A phenylalanine sits among the acidic side chains of a helix in our target, the protein phosphatase ImpM from Ideonella sakaiensis. We approach it with a nanobody of 119 residues. All the structures here are computed, so every effect on binding is a prediction rather than a measurement.

Here is the target: MALGLYGKLPCQGDFVSRRLPWEFTQAWDDWLQAGLAQARTAIGADWHQTYLTAPLWRFQLAPGVLGAGGWAGLWFASVDRVGRQFPLTLVEPLPEGWRDRYVVLEQDEAYFPVEDVALRGLDPRIAFDAFDRSIESRSLLASVPSAALASVSSGLEAVSIDIDQIGARLLRLAADVDAGAALRTAQTAGRAESCFFTWGNEHHGPMLLRCSGLPSAAEFRGFLDGRWP

And here is our starting binder: QVQLVESGGGLVQAGGSLRLSCAASGSNFSSSTVGWYRQAPGKQRELVAAINILGSKLYADSVKGRFTISRDNAKNTVYLQMNSLKPGDTAVYYCNLKDILGLDEKQYWGQGTQVTVSS

Numbering runs sequentially along each chain, without an antibody scheme. Each round edits the working design, meaning the best binder so far.

## Round 1: L58K

We begin in CDR2 with L58K, replacing a leucine that rests against the target's E109 and F112. The predicted interaction is essentially unaffected, so the working design stays. Lysine keeps the same neighbors but forms no salt bridge with E109, suggesting that its hydrocarbon stem simply stands in for leucine.

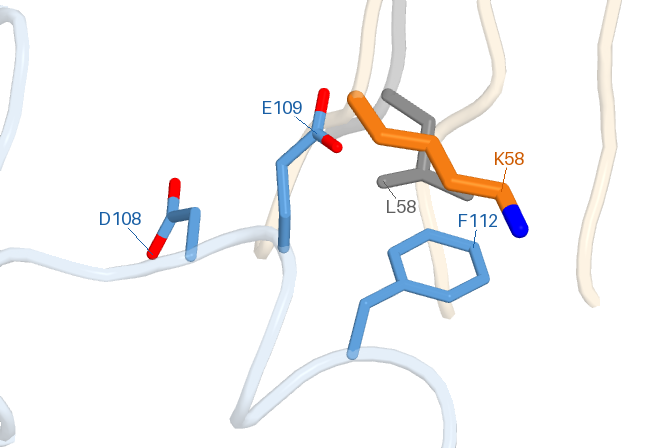
L58K beside target D108, E109 and F112, with the old side chain gray, the new one orange and target residues blue. Throughout, dashed lines are the polar contacts of just the one model drawn; the description keeps to bonds found in a majority of the models.

## Round 2: T33I and G102F

T33I replaces a CDR1 threonine that touches target F112 and hydrogen-bonds to D116. G102F replaces a CDR3 glycine whose backbone bonds to target R120. If we apply both, predicted binding goes down. Isoleucine only grazes its neighbors, and phenylalanine finds no steady partner. The lost hydrogen bonds may matter, but we cannot separate the edits.

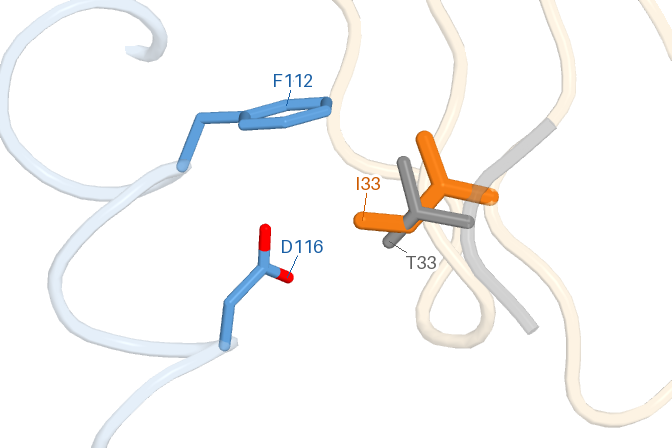
T33I beside target F112 and D116.

## Round 3: L54I and S56R

Next come L54I and S56R in CDR2. The leucine nestles against target L56, E115 and L119, while the serine touches target F112 and hydrogen-bonds to R58, E115 and W199. The binder bearing both is predicted to stick far worse than the working design. No reliable pose emerges. Perhaps arginine is too long for the serine's niche, though isoleucine's different branching could also contribute.

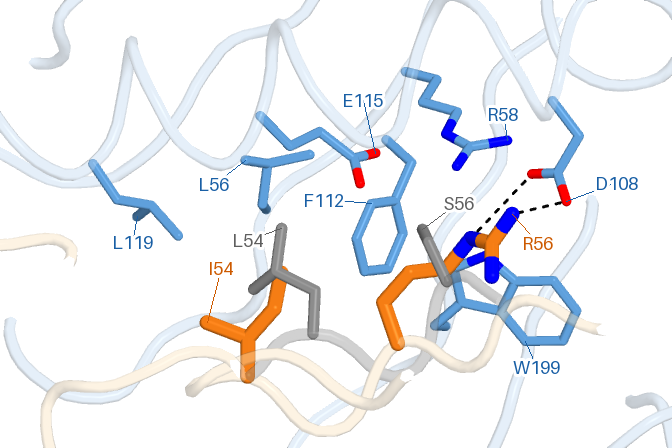
L54I and S56R among target L56, R58, F112, E115, L119 and W199.

## Round 4: N52M and L54F

Now L54F changes that same leucine, while N52M replaces a CDR2 asparagine that lies on target F112 and hydrogen-bonds to E115 and D116. The pair badly hurts predicted binding, and the binder cannot be placed with confidence. Methionine cannot donate the amide's hydrogen bonds, and phenylalanine adds bulk. Either could be responsible.

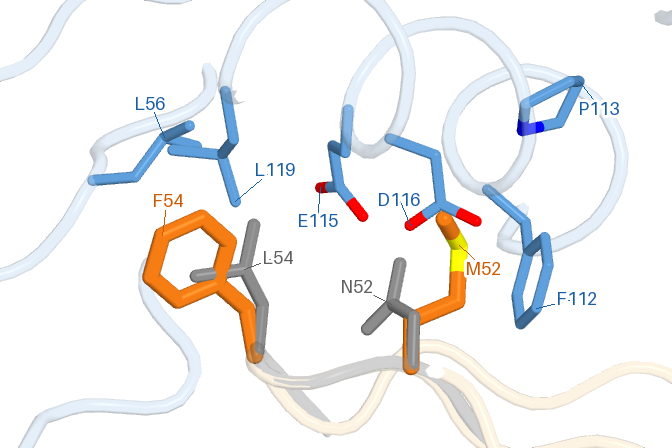
N52M and L54F laid onto the earlier pose, near target L56, F112, E115, D116 and L119.

## Round 5: L101Q and G102L

In CDR3, L101Q replaces a leucine touching target L119, and G102L replaces the glycine bonded to target R120. With these edits, predicted binding comes out about equal to the working design's, and we keep neither. The old contacts disappear, while the glutamine's backbone bonds to target R125. This stretch of loop seems fairly adaptable.

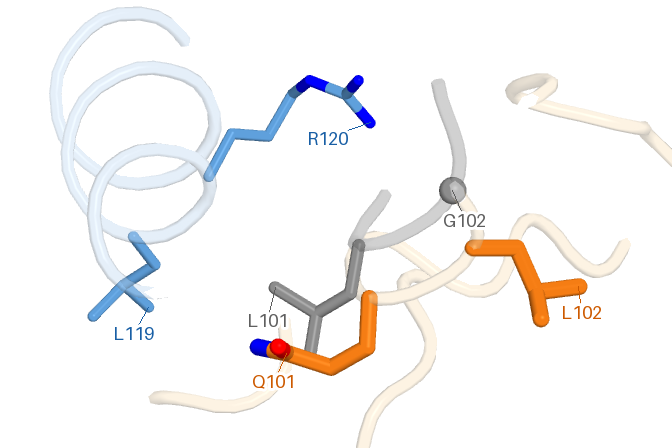
L101Q and G102L beside target L119 and R120.

## Round 6: N52W

N52W alone puts tryptophan where the asparagine meets target F112, E115 and D116. The modeled interaction suffers severely, leaving no trustworthy pose. This time we can pin the effect on one position. A bulky indole probably cannot fit where a compact amide bonds to the acids.

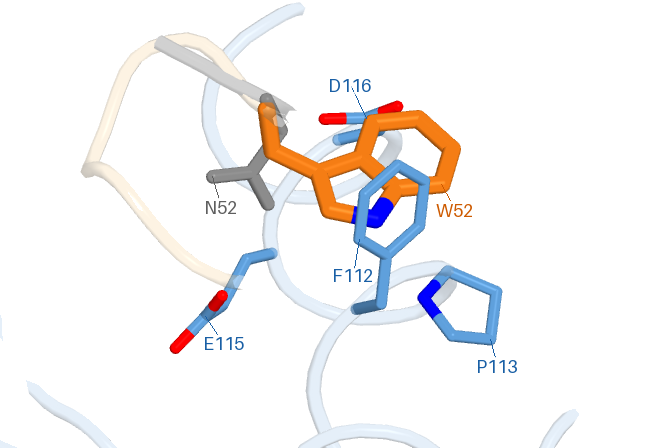
N52W laid onto the earlier pose, near target F112, P113, E115 and D116.

## Round 7: N52D and I53W

N52D gives that asparagine's position a negative charge, and I53W enlarges its neighbor, which touches target L119. If both are applied, binding is expected to fall. Tryptophan reaches target L56 and L119 and bonds to the backbone of E115. Aspartate still touches target F112, but loses the amide's hydrogen bonds and sits close to the negative E115. That repulsion plausibly outweighs anything the tryptophan adds.

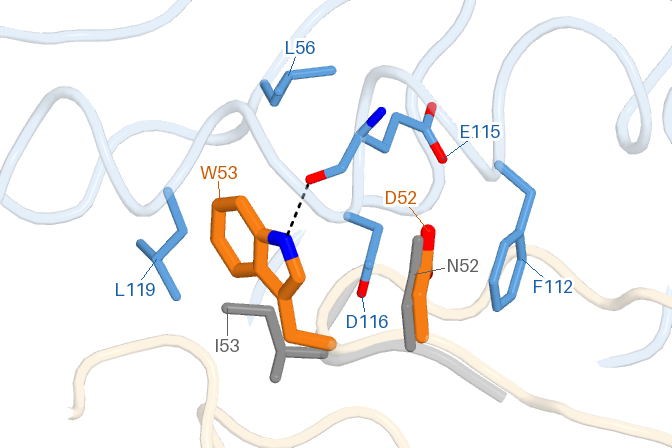
N52D and I53W among target L56, F112, E115, D116 and L119.

## Round 8: I53Y

What about I53Y alone, at the isoleucine touching target L119? This binder is predicted to stick about as well as the working design, which we retain. Tyrosine keeps that contact, while nearby CDR2 contacts are both gained and lost. The position apparently has room for a ring without profiting from it.

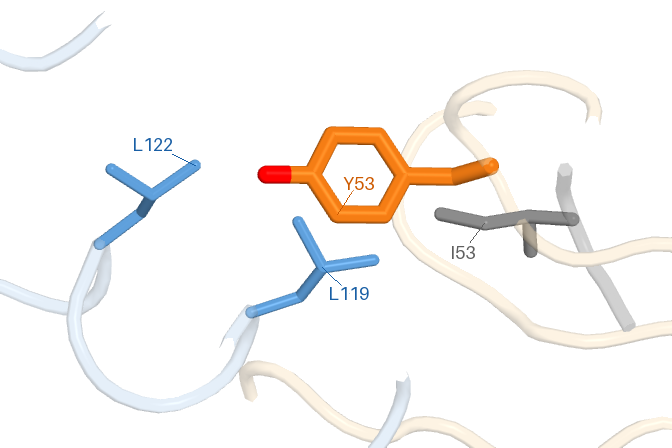
I53Y beside target L119 and L122.

## Round 9: N52K and L101H

N52K puts a positive charge where asparagine bonds to target E115 and D116, and L101H replaces the CDR3 leucine on target L119. Together they greatly hurt predicted binding, and no dependable pose remains. Since binder position 101 tolerates glutamine, suspicion falls on lysine, which may be too long despite its complementary charge.

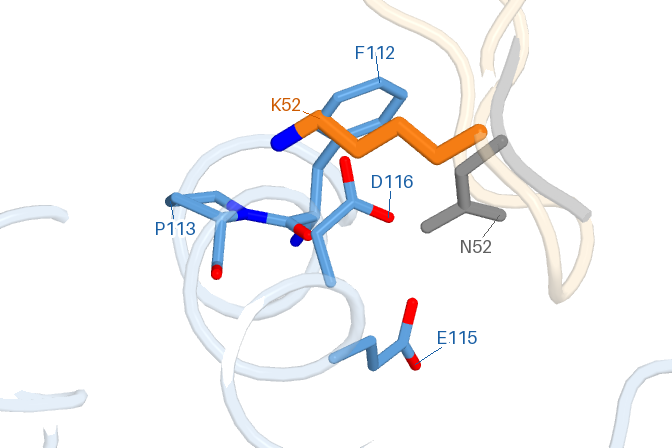
N52K laid onto the earlier pose, near target F112, P113, E115 and D116.

## Round 10: S56F and K57A

S56F removes the hydroxyl from a position bonded to target R58, E115 and W199. K57A trims a lysine whose backbone bonds to target D108. With both, computed binding comes out far weaker than the working design's, and the pose is uncertain. Alanine could still make a backbone bond, so crowding by phenylalanine seems the likelier cause.

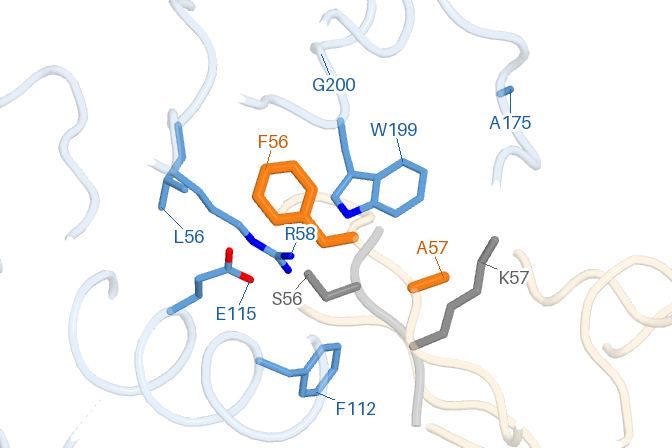
S56F and K57A among target L56, R58, F112, E115, A175 and W199.

## Round 11: A50L and S56M

S56M gives that serine's position a flexible side chain, while A50L enlarges a CDR2 alanine touching target F112. The predicted interaction suffers. Leucine keeps the F112 contact, and methionine lies against target L56, E115 and W199. However, the serine's hydrogen bonds vanish, and binder N52 and L54 lose contact with target E115. Added bulk may be nudging the loop out of place.

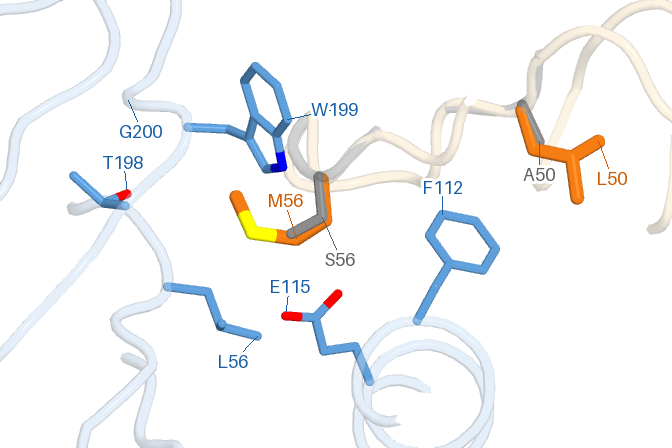
A50L and S56M near target L56, F112, E115 and W199, with the old binder laid onto the new pose.

## Round 12: A50D and L58N

A50D and L58N make two neighbors of target F112 polar; the leucine also touches target E109. If we apply both, predicted binding goes up, and this becomes the working design.

Both new residues still touch F112, and the asparagine now meets target D108 instead of E109. Binder N52 gains target L119, binder L54 gains target F76, and the backbone of binder K57 bonds to target W199, although binder S56 loses its bonds to target R58 and W199. The loop may be seating better overall. The contacts do not explain why aspartate is accepted near an acidic helix, or which edit helps.

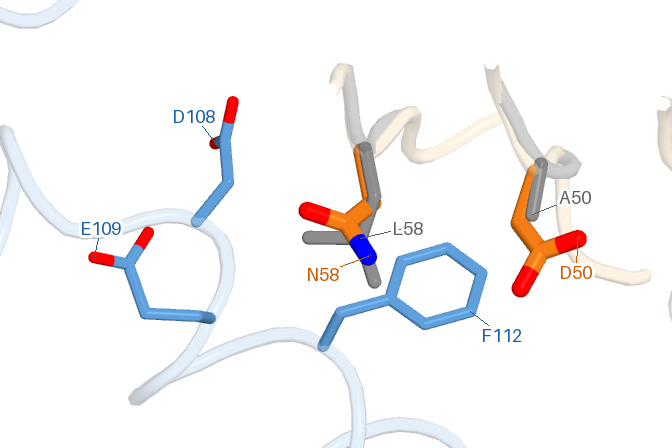
A50D and L58N near target D108, E109 and F112, with the old binder laid onto the new pose.

## Round 13: L54F and E105R

L54F enlarges the leucine now tucked against target L56, F76 and L119. E105R reverses a CDR3 charge that forms a salt bridge with target R120. The binder bearing them is predicted to hold far more weakly than the working design. It finds no convincing pose. Crowding in the hydrophobic patch and repulsion between arginines are both plausible.

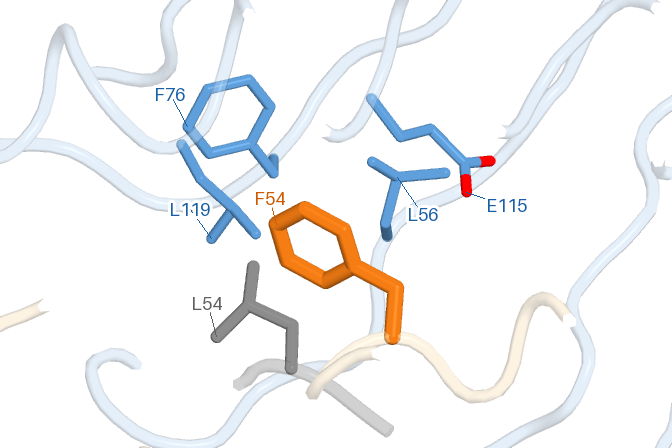
L54F among target L56, F76, E115 and L119.

## Round 14: K57W and N58W

K57W replaces the lysine that lies along target W199 and bonds to it through the backbone. N58W replaces the asparagine against target D108 and F112. This change sharply hurts modeled binding, leaving the binder's placement unresolved. Adjacent tryptophans are probably more than this surface can accommodate.

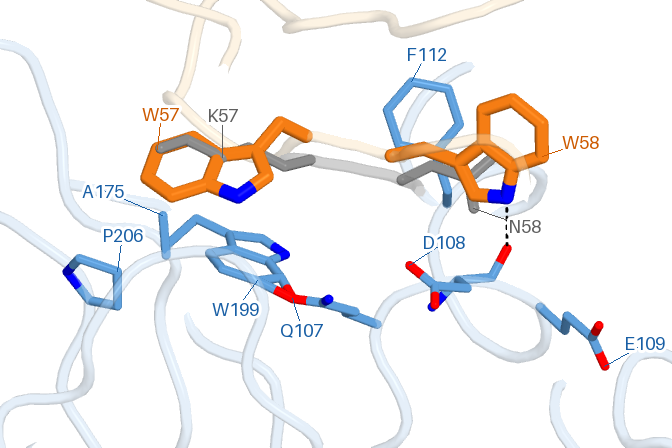
K57W and N58W among target D108, E109, F112, A175 and W199.

## Round 15: Y59R

Further along CDR2, Y59R replaces a tyrosine resting on target W199. With this edit, predicted binding comes out stronger, and we carry it into the working design. Arginine preserves the W199 contact and hydrogen-bonds to the backbone of target D176 and V177, while binder K64 picks up target D178. Its long stem and hydrogen-donating tip seem well suited to reaching this acidic loop's carbonyls.

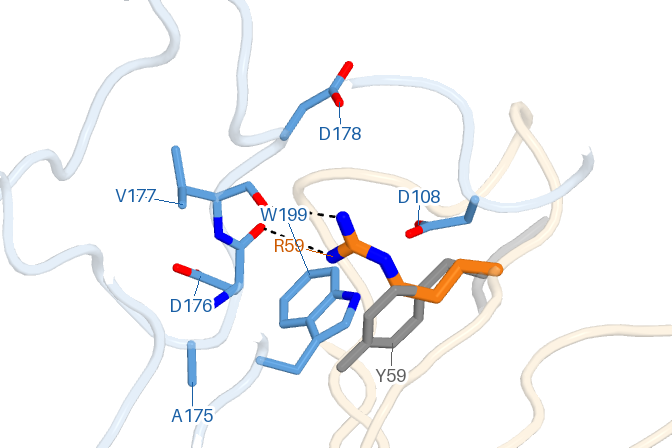
Y59R among target D108, A175, D176, V177, D178 and W199.

## Round 16: S31L and G55Y

S31L changes a CDR1 serine with no steady target contact, and G55Y changes a CDR2 glycine that just brushes target W199 and G200. The predicted interaction benefits, so both join the working design.

Tyrosine lies against target N201 and E202, while leucine remains unengaged. CDR3 also gains backbone bonds to target R120, though binder T33 lets go of target D116. The ring's added surface is the natural explanation, but we have not seen either edit alone.

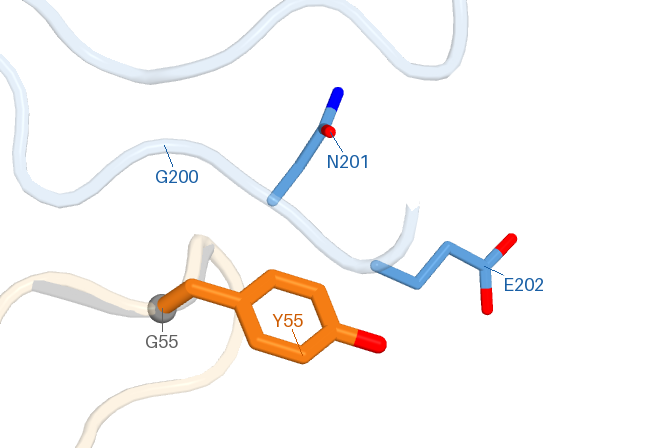
G55Y beside target G200, N201 and E202.

## Round 17: Y55S and I100L

Y55S shrinks the tyrosine on target N201 and E202, and I100L reshapes a CDR3 residue that skims target L119 and R120. If both are applied, predicted binding drops, so the working design stands. Leucine settles against L119 and R120 and adds a backbone bond to R120, but serine scarcely reaches the target loop. That supports a role for the tyrosine without proving it.

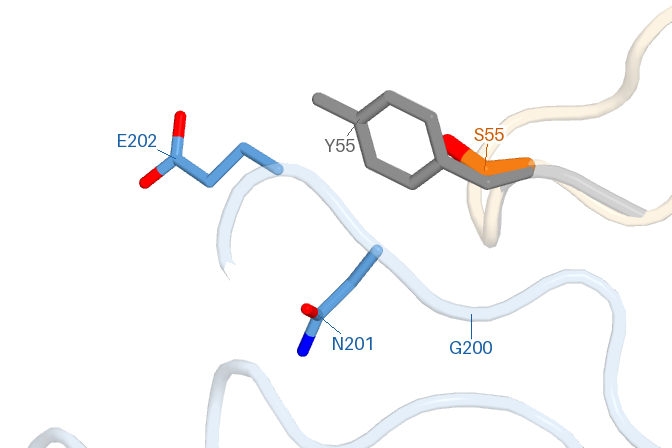
Y55S beside target G200, N201 and E202.

## What this target wants

Our best design carries S31L, A50D, G55Y, L58N and Y59R. It has a confidently modeled interface and is predicted to bind far better than the start.

Here is its sequence: QVQLVESGGGLVQAGGSLRLSCAASGSNFSLSTVGWYRQAPGKQRELVADINILYSKNRADSVKGRFTISRDNAKNTVYLQMNSLKPGDTAVYYCNLKDILGLDEKQYWGQGTQVTVSS

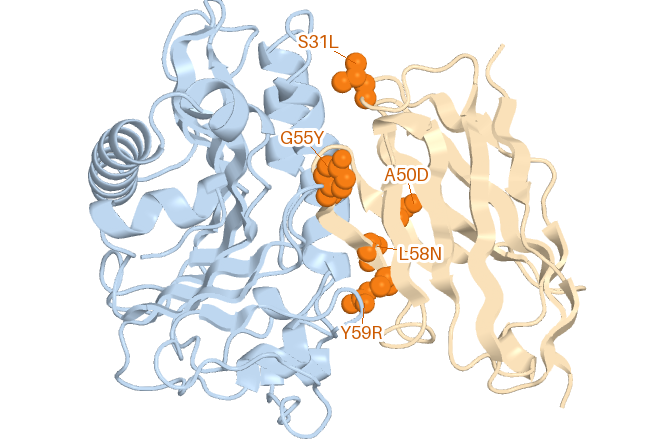
The final complex, with the target pale blue, the binder pale orange and side chains that differ from the start as orange spheres.

The predictions favor an interface carried by CDR2, with compact side chains around target F112. That means asparagine at binder position 52, donating a hydrogen bond to target E115, and the pairing of aspartate at 50 with asparagine at 58. Binder position 53 accepts isoleucine or tyrosine against target L119, and leucine at 54 suits the patch formed by target L56, F76 and L119.

Toward the target's loops, the predictions favor reach: arginine at binder position 59 for backbone hydrogen bonds, and probably tyrosine at 55 for surface contact. CDR3 lends support through backbone bonds to target R120 and D123, and through binder L103 against target I126, A130 and F131.

They argue against bulk or charge at binder position 52. They also discourage replacing binder L54, enlarging S56, putting tryptophans at 57 and 58, or reversing the charge at 105, although those warnings all rest on paired edits. The favored binder stays compact against the central helix and extends its longer side chains to the loops beside it.